Student: The target is a Streptomyces ferric uptake regulator family protein: MITPPRWGCAEWRRENLLAAISEQGGEWTVGRVKQIYRRWLRRHIYRHTIRLDLARLHRDGHLDRHGDGTPRRFYTLRQEGATS

The starting antibody Fv, numbered sequentially along each chain, is: VH: EVKLVESGGDLVKPGGSLKLSCAASGFTIRYHPMSWVRQTPDKRLEWVATITALRSKKYYPDSVKGRFTISRDNAKNTLYLQMSSLKSEDTAMYYCARRQLSNDELEMYWGQGTTVTVSS VL: DIELTQSPSSLTVTAGEKVTMSCKSSQSLPSLFFGGSPLTWYQQKPGQPPKLLIYWTSKRASGVPDRFTGSGSGRDFTLTISSVQAEDLAVYYCQNLNRFFWTFGAGTKLELK

Modelled complex:
Amino acid sequence: MITPPRWGCAEWRRENLLAAISEQGGEWTVGRVKQIYRRWLRRHIYRHTIRLDLARLHRDGHLDRHGDGTPRRFYTLRQEGATS
Amino acid sequence: EVKLVESGGDLVKPGGSLKLSCAASGFTIRYHPMSWVRQTPDKRLEWVATITALRSKKYYPDSVKGRFTISRDNAKNTLYLQMSSLKSEDTAMYYCARRQLSNDELEMYWGQGTTVTVSS
Amino acid sequence: DIELTQSPSSLTVTAGEKVTMSCKSSQSLPSLFFGGSPLTWYQQKPGQPPKLLIYWTSKRASGVPDRFTGSGSGRDFTLTISSVQAEDLAVYYCQNLNRFFWTFGAGTKLELK
Repeated sequence: MITPPRWGCAEWRRENLLAAISEQGGEWTVGRVKQIYRRWLRRHIYRHTIRLDLARLHRDGHLDRHGDGTPRRFYTLRQEGATS
Repeated sequence: EVKLVESGGDLVKPGGSLKLSCAASGFTIRYHPMSWVRQTPDKRLEWVATITALRSKKYYPDSVKGRFTISRDNAKNTLYLQMSSLKSEDTAMYYCARRQLSNDELEMYWGQGTTVTVSS
Repeated sequence: DIELTQSPSSLTVTAGEKVTMSCKSSQSLPSLFFGGSPLTWYQQKPGQPPKLLIYWTSKRASGVPDRFTGSGSGRDFTLTISSVQAEDLAVYYCQNLNRFFWTFGAGTKLELK
């Protein structure tokens, strides 16, 4: 039996974040994600939590990561034609 | 332009099976949780299934759990609802739906619906 | 599970009248960070799918006239139409959009005399 995710849990955040990235496109930093999470959620979301959400979406093959080894890390939607 | 088109509704007898389709265009179904909602003849709206994007988790109310299966084919950009052990109370207009959260906007997309009638 | 109870089940009014309808939740709905609760209103005209009217309790969807106002908090929510027009004849549903589980009220039917 699968328990439905509650508002603001990790699964809920990542589902809605992926959908928003797909619709808006562009470059997604921790700061950009923080802004959209503040609009959706009632509570403060630490930057570490945001980094984990982006990293999970990257690890799962949904996002491309950029700026490794620099202070400016950001993500873009992985193009469907490259991977599915 | 986001568009959802349901099909596959039919007249079936109790105990029968039916598979509904929802063809999506204007967006990539892979990235969005998708849902089925039905409207019974008394005009009540009832959610019947959701499939998530990330792990394809499937959620159902108790009224259809074990009898209905939501699925999708990302290559065809199509959502499905497989119904089995159909009962007269499953008679309804079936809509597929997509909820979109953007910055500070909520958008809801509904198809036109497809009618399922379960009667002797 | 959250249940939503709408009242009245139907209303018959004269064009230009103010209309108020209620949606009561069996459990208190959470407040969102920037205000409001995840309580949504739909308008449905015959032969059409539901149309998003109000979300986050009080925010009007794109293209929705100013005469539609949503309010409430906790368990008690209200949709108000300040001056009913002929095109407002429809069934109005509230919905809890808090989880992947969607819960709808039974609807309030609005008719003109």

Tutor: Every structure and binding outcome here is a prediction from modelled complexes, not a measurement.

Student: Is binding worse or better with VL F100Y?

Tutor: Neither; it is predicted to be about the same. In CDR-L3, VL Phe100 rests against target Pro5 and Glu15. Tyrosine adds a hydrogen bond to Glu15 and reaches Pro4, but several VH contacts loosen, perhaps cancelling the gain. The starting design remains the template.

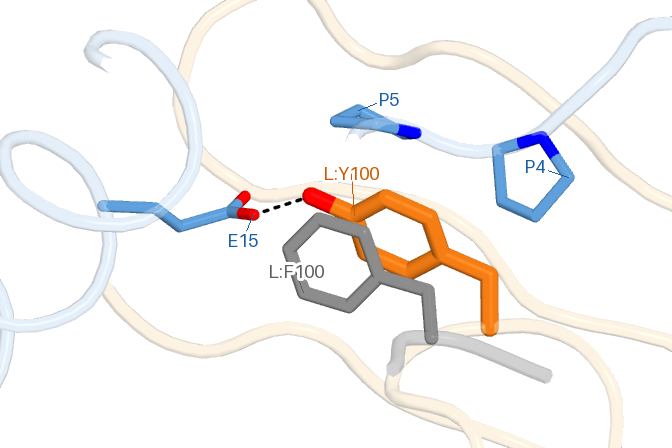
VL F100Y beside target Pro4, Pro5 and Glu15, with the old side chain gray, the new one orange and target residues blue. Dashes in these pictures mark polar contacts in a single prediction; the text follows the consensus of the predictions, so the two can differ.

Student: How is the thermodynamic favourability of binding affected by VH F27E+Y31W+R99N?

Tutor: It is predicted to be essentially unaffected, so the template stays. In CDR-H1, VH Tyr31 lies against target Leu18, Ser22 and Leu77 and hydrogen-bonds to the Arg78 backbone. Tryptophan gives up that bond but keeps the packing and adds target His62. The other two swaps remove only glancing contacts.

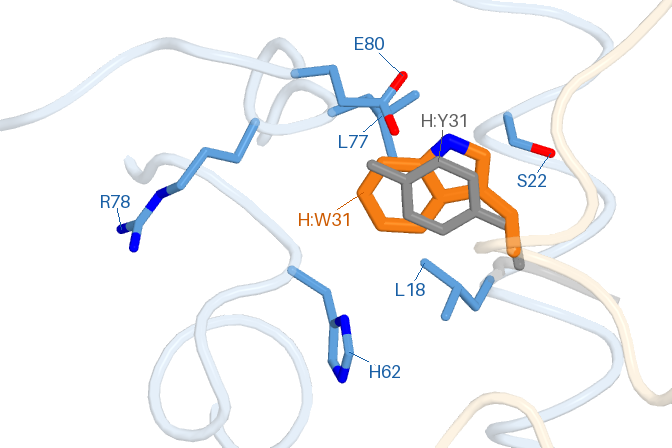
VH Y31W with target Leu18, Ser22, His62, Leu77 and Arg78.

Student: Estimate whether VH Y31I improves, impairs or maintains binding.

Tutor: It likely impairs it severely, and no reliable complex emerges. Tyrosine and tryptophan both cover the patch around target Leu18 and Leu77, so I infer that it needs a broad ring, which isoleucine lacks.

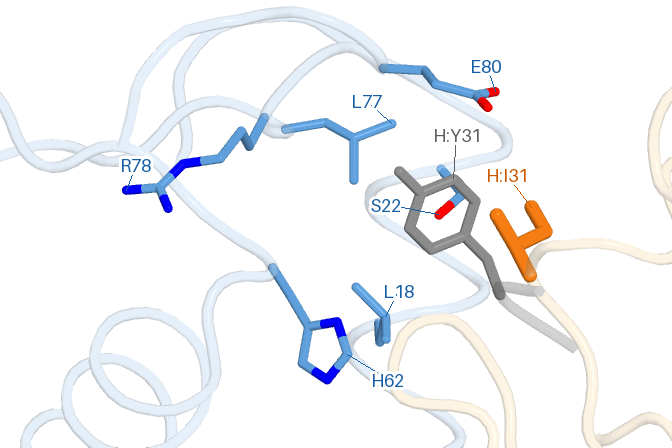
VH Y31I near target Leu18, Ser22, Leu77 and Arg78.

Student: How does VH T28N+P33H+L54W alter the way the binder recognises the target?

Tutor: Predicted recognition worsens sharply, leaving the placement uncertain. In CDR-H2, VH Leu54 nestles among target Arg14, Glu15, Leu18, Leu57 and His62, where tryptophan may be too bulky. But VH Pro33 also skirts Glu15 and VH Thr28 has no lasting contact, so changes in crowding or loop shape there could contribute.

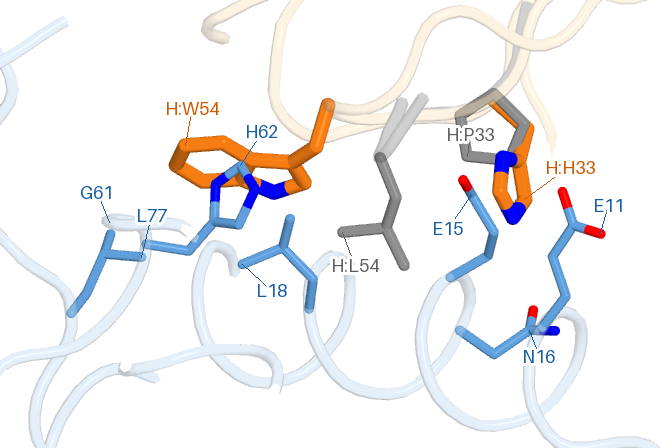
VH L54W and P33H, overlaid on the template's pose, near target Glu15, Leu18 and His62.

Student: Is binding worse or better with VH F27N+Y59G?

Tutor: Much worse, by prediction, with no dependable binding mode. VH Tyr59 covers target Ile2, Pro4 and Pro5, and glycine has no side chain to offer them. VH Phe27 only grazes target Glu23 but may support its own loop. Either swap could be responsible.

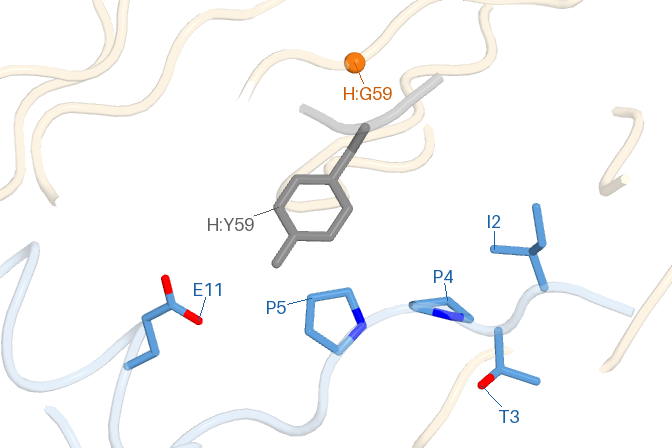
VH Y59G near target Ile2, Pro4 and Pro5.

Student: What happens to the favourability of binding with VH R30T+K58Y?

Tutor: It drops steeply in the prediction, and the complex is poorly defined. VH Arg30 merely brushes target Glu80, as VH Lys58 does target Ile2, so the contacts don't explain this. Losing two positive charges near an acidic surface might matter.

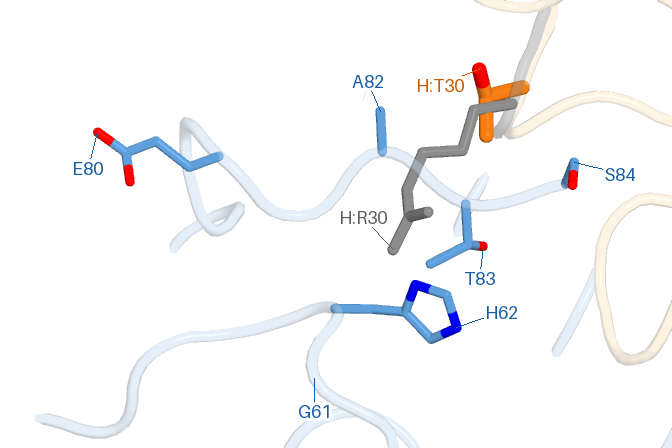
VH R30T near target Gly61, His62 and Glu80.

Student: Does VH A53R improve, impair or maintain binding?

Tutor: It likely impairs it greatly; no convincing arrangement is found. The backbone of VH Ala53 hydrogen-bonds to target Glu15, holding CDR-H2 close to a helix. Arginine might seem to suit a glutamate, but there is probably too little room.

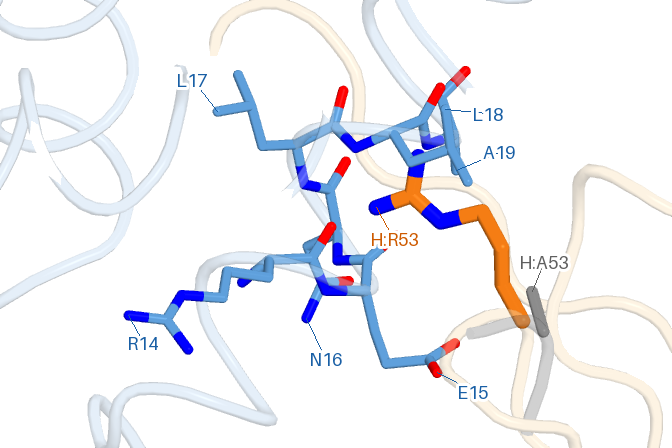
VH A53R, overlaid on the template's pose, near target Glu15, Leu18 and Ala19.

Student: How does VH P33A + VL L32Y alter recognition?

Tutor: Predicted recognition improves, and this becomes the template. VH Ala33 skims target Glu15 as proline does, and VL Tyr32, in CDR-L1, leans on target Trp7 as leucine does. What is new is a salt bridge from VH Arg55 to target Asp60. Removing proline may let the neighbouring loop settle, but the swaps cannot be credited separately.

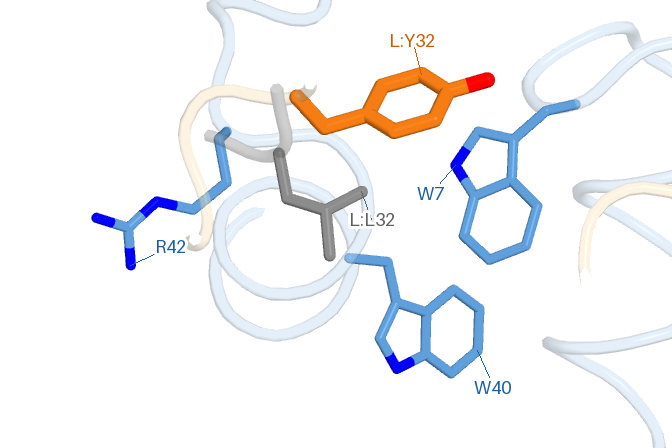
VL L32Y with target Trp7, Trp40 and Arg42.

Student: Is binding worse or better with VH H32Y+T52K?

Tutor: Far worse, as modelled, without a trustworthy complex. In the template, VH His32 touches target Ala19 and hydrogen-bonds to Glu23, while VH Thr52 sits against target Glu15. Both replacements are larger, and either could crowd that helix.

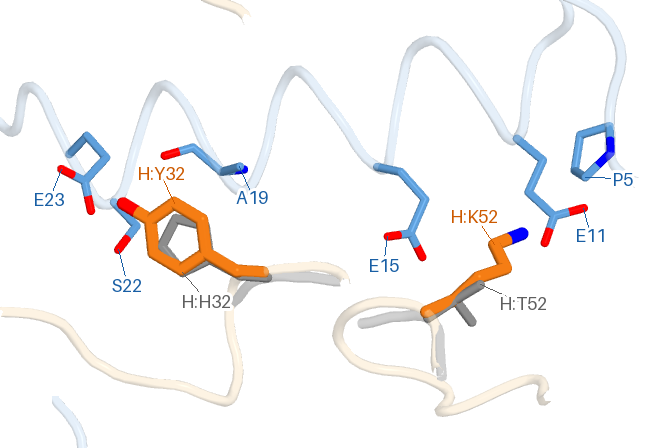
VH H32Y and T52K, overlaid on the template's pose, near target Glu15, Ala19 and Glu23.

Student: How is the favourability of binding affected by VH A53V?

Tutor: It is computed to go down a long way. The backbone bond to target Glu15 survives, but VH Arg55 loses its bridge to target Asp60. Even valine's branch may nudge the loop. Taken with arginine, this suggests the position needs to stay small.

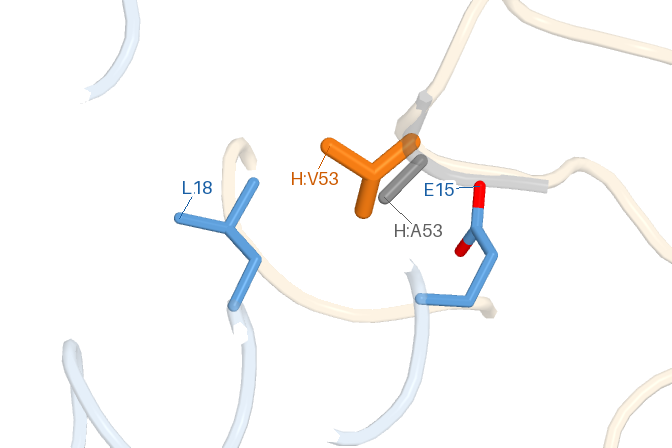
VH A53V beside target Glu15 and Leu18.

Student: Estimate the effect of VH R30N+H32E on binding.

Tutor: It likely impairs binding badly, with no clear docking position. Glutamate replaces the histidine bonded to target Glu23, plausibly setting acid against acid. Asparagine also removes a positive charge near target Glu80, so the blame may be shared.

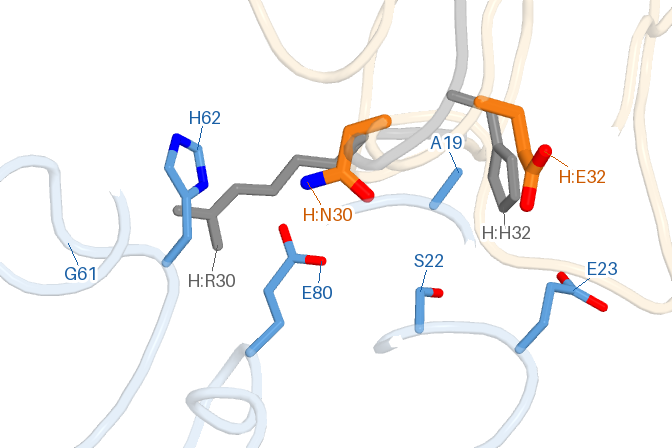
VH H32E and R30N, overlaid on the template's pose, near target Ala19, Glu23 and Glu80.

Student: How does VH L54T alter recognition?

Tutor: Recognition is predicted to improve, giving a new template. Threonine keeps leucine's packing against target Arg14, Glu15, Leu18 and Leu57, along with the backbone bond to Glu15. It adds a side-chain hydrogen bond to Glu15 and a backbone one to His62. A compact hydroxyl-bearing residue seems to suit this partly polar pocket.

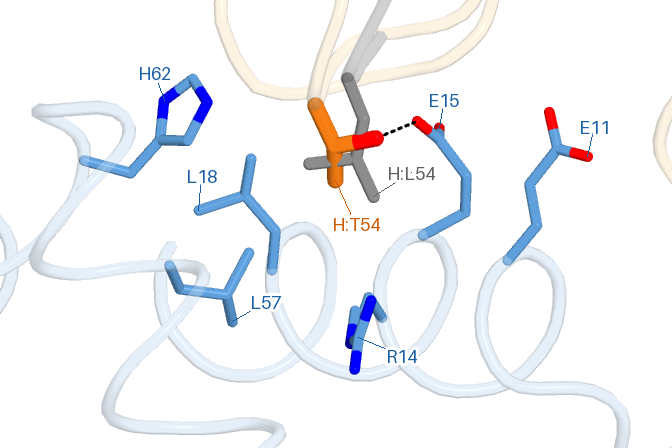
VH L54T among target Arg14, Glu15, Leu18, Leu57 and His62.

Student: Is binding worse or better with VH R99E + VL Y32L+R99Y?

Tutor: Better, by prediction, and all three are carried forward. In the template, VL Arg99 hydrogen-bonds to target Asn16. Tyrosine instead lies against target Trp12 and bonds to the backbone of Glu11 and Trp12. VL Leu32 returns, keeping the contact with target Trp7 but dropping a backbone bond to Arg42. VH position 99 makes no stable contact either way. The new tyrosine is a plausible cause, though nothing isolates it.

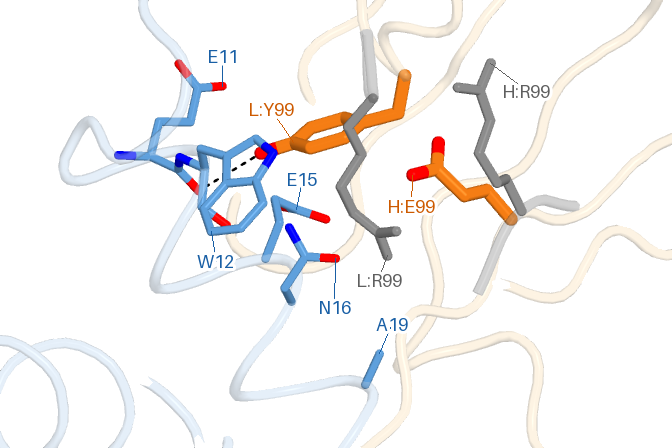
VL R99Y and VH R99E with target Glu11, Trp12 and Asn16.

Student: How is the favourability of binding affected by VH K57T+Q100R + VL L97N?

Tutor: It barely moves in the prediction, so the template stands. In CDR-H3, VH Arg100 turns a faint contact into a salt bridge with target Glu23. However, VH His32 loses its bond to that glutamate, and VH Thr57 forfeits lysine's bridge to target Glu11. VL position 97 stays marginal beside target Trp7. Gains and losses appear to balance.

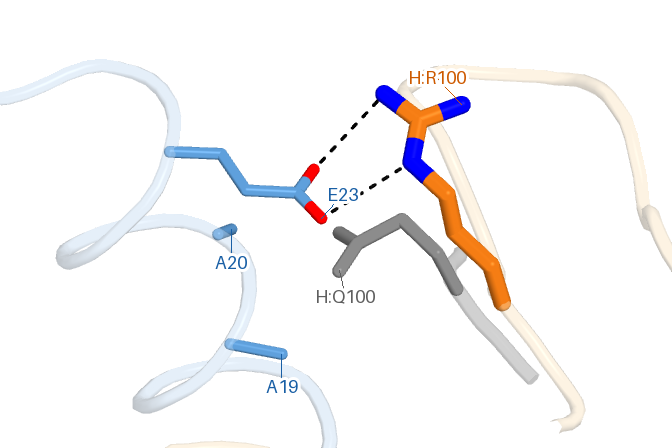
VH Q100R near target Ala19, Ala20 and Glu23.

Student: Does VL L32F improve, impair or maintain binding?

Tutor: It likely maintains it, and leucine stays. Phenylalanine meets target Trp7 just as leucine does, while VL Phe34 slips off target Trp40. An aromatic ring seems to offer no clear advantage here.

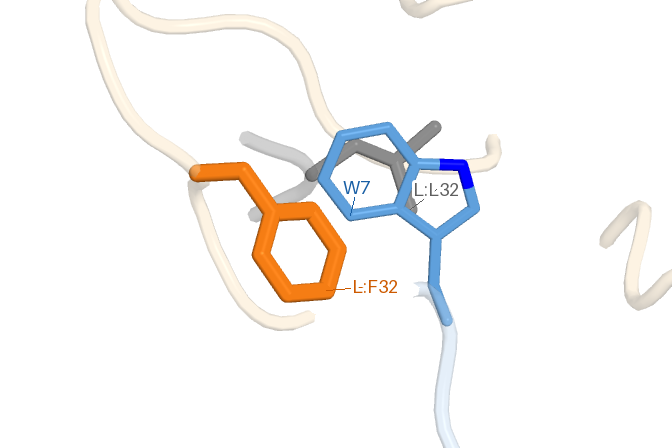
VL L32F against target Trp7.

Student: Which design is best overall?

Tutor: The one carrying VH P33A+L54T+R99E and VL R99Y. It has a confidently modelled interface and is predicted to bind far better than the start: VH: EVKLVESGGDLVKPGGSLKLSCAASGFTIRYHAMSWVRQTPDKRLEWVATITATRSKKYYPDSVKGRFTISRDNAKNTLYLQMSSLKSEDTAMYYCAREQLSNDELEMYWGQGTTVTVSS VL: DIELTQSPSSLTVTAGEKVTMSCKSSQSLPSLFFGGSPLTWYQQKPGQPPKLLIYWTSKRASGVPDRFTGSGSGRDFTLTISSVQAEDLAVYYCQNLNYFFWTFGAGTKLELK

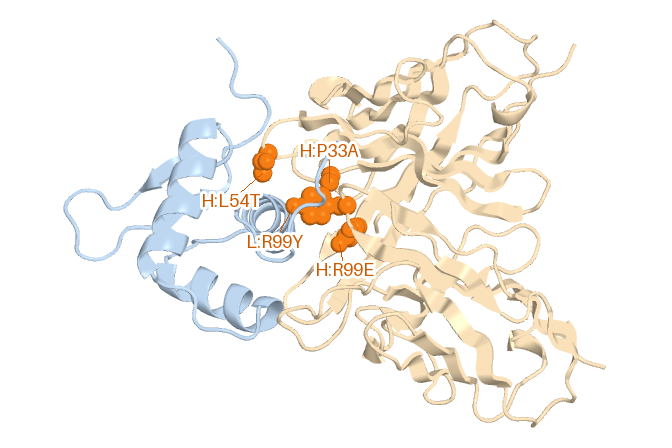
The final complex, with the target pale blue, the binder pale orange and side chains that differ from the start as orange spheres.

Student: What does this target want from a binder?

Tutor: The predictions favor a close fit along the helix bearing target Glu11, Glu15 and Glu23. That means small VH Ala53 and compact, hydrogen-bonding VH Thr54 at Glu15, with VH Lys57 facing Glu11 and VH His32 and Arg98 facing Glu23. Nearby, VH Arg55 pairs with target Asp60.

They also favor a broad aromatic at VH 31 over target Leu18 and Leu77, hydrophobic CDR-L1 side chains around target Trp7 and Trp40, and VH Leu101 and VL Tyr99 against target Trp12.

Avoid enlarging VH 53 or putting isoleucine at VH 31. On weaker evidence from combined swaps, also avoid bulk at VH 52 or 54, an acid at VH 32, and removing VH Arg30 or Tyr59.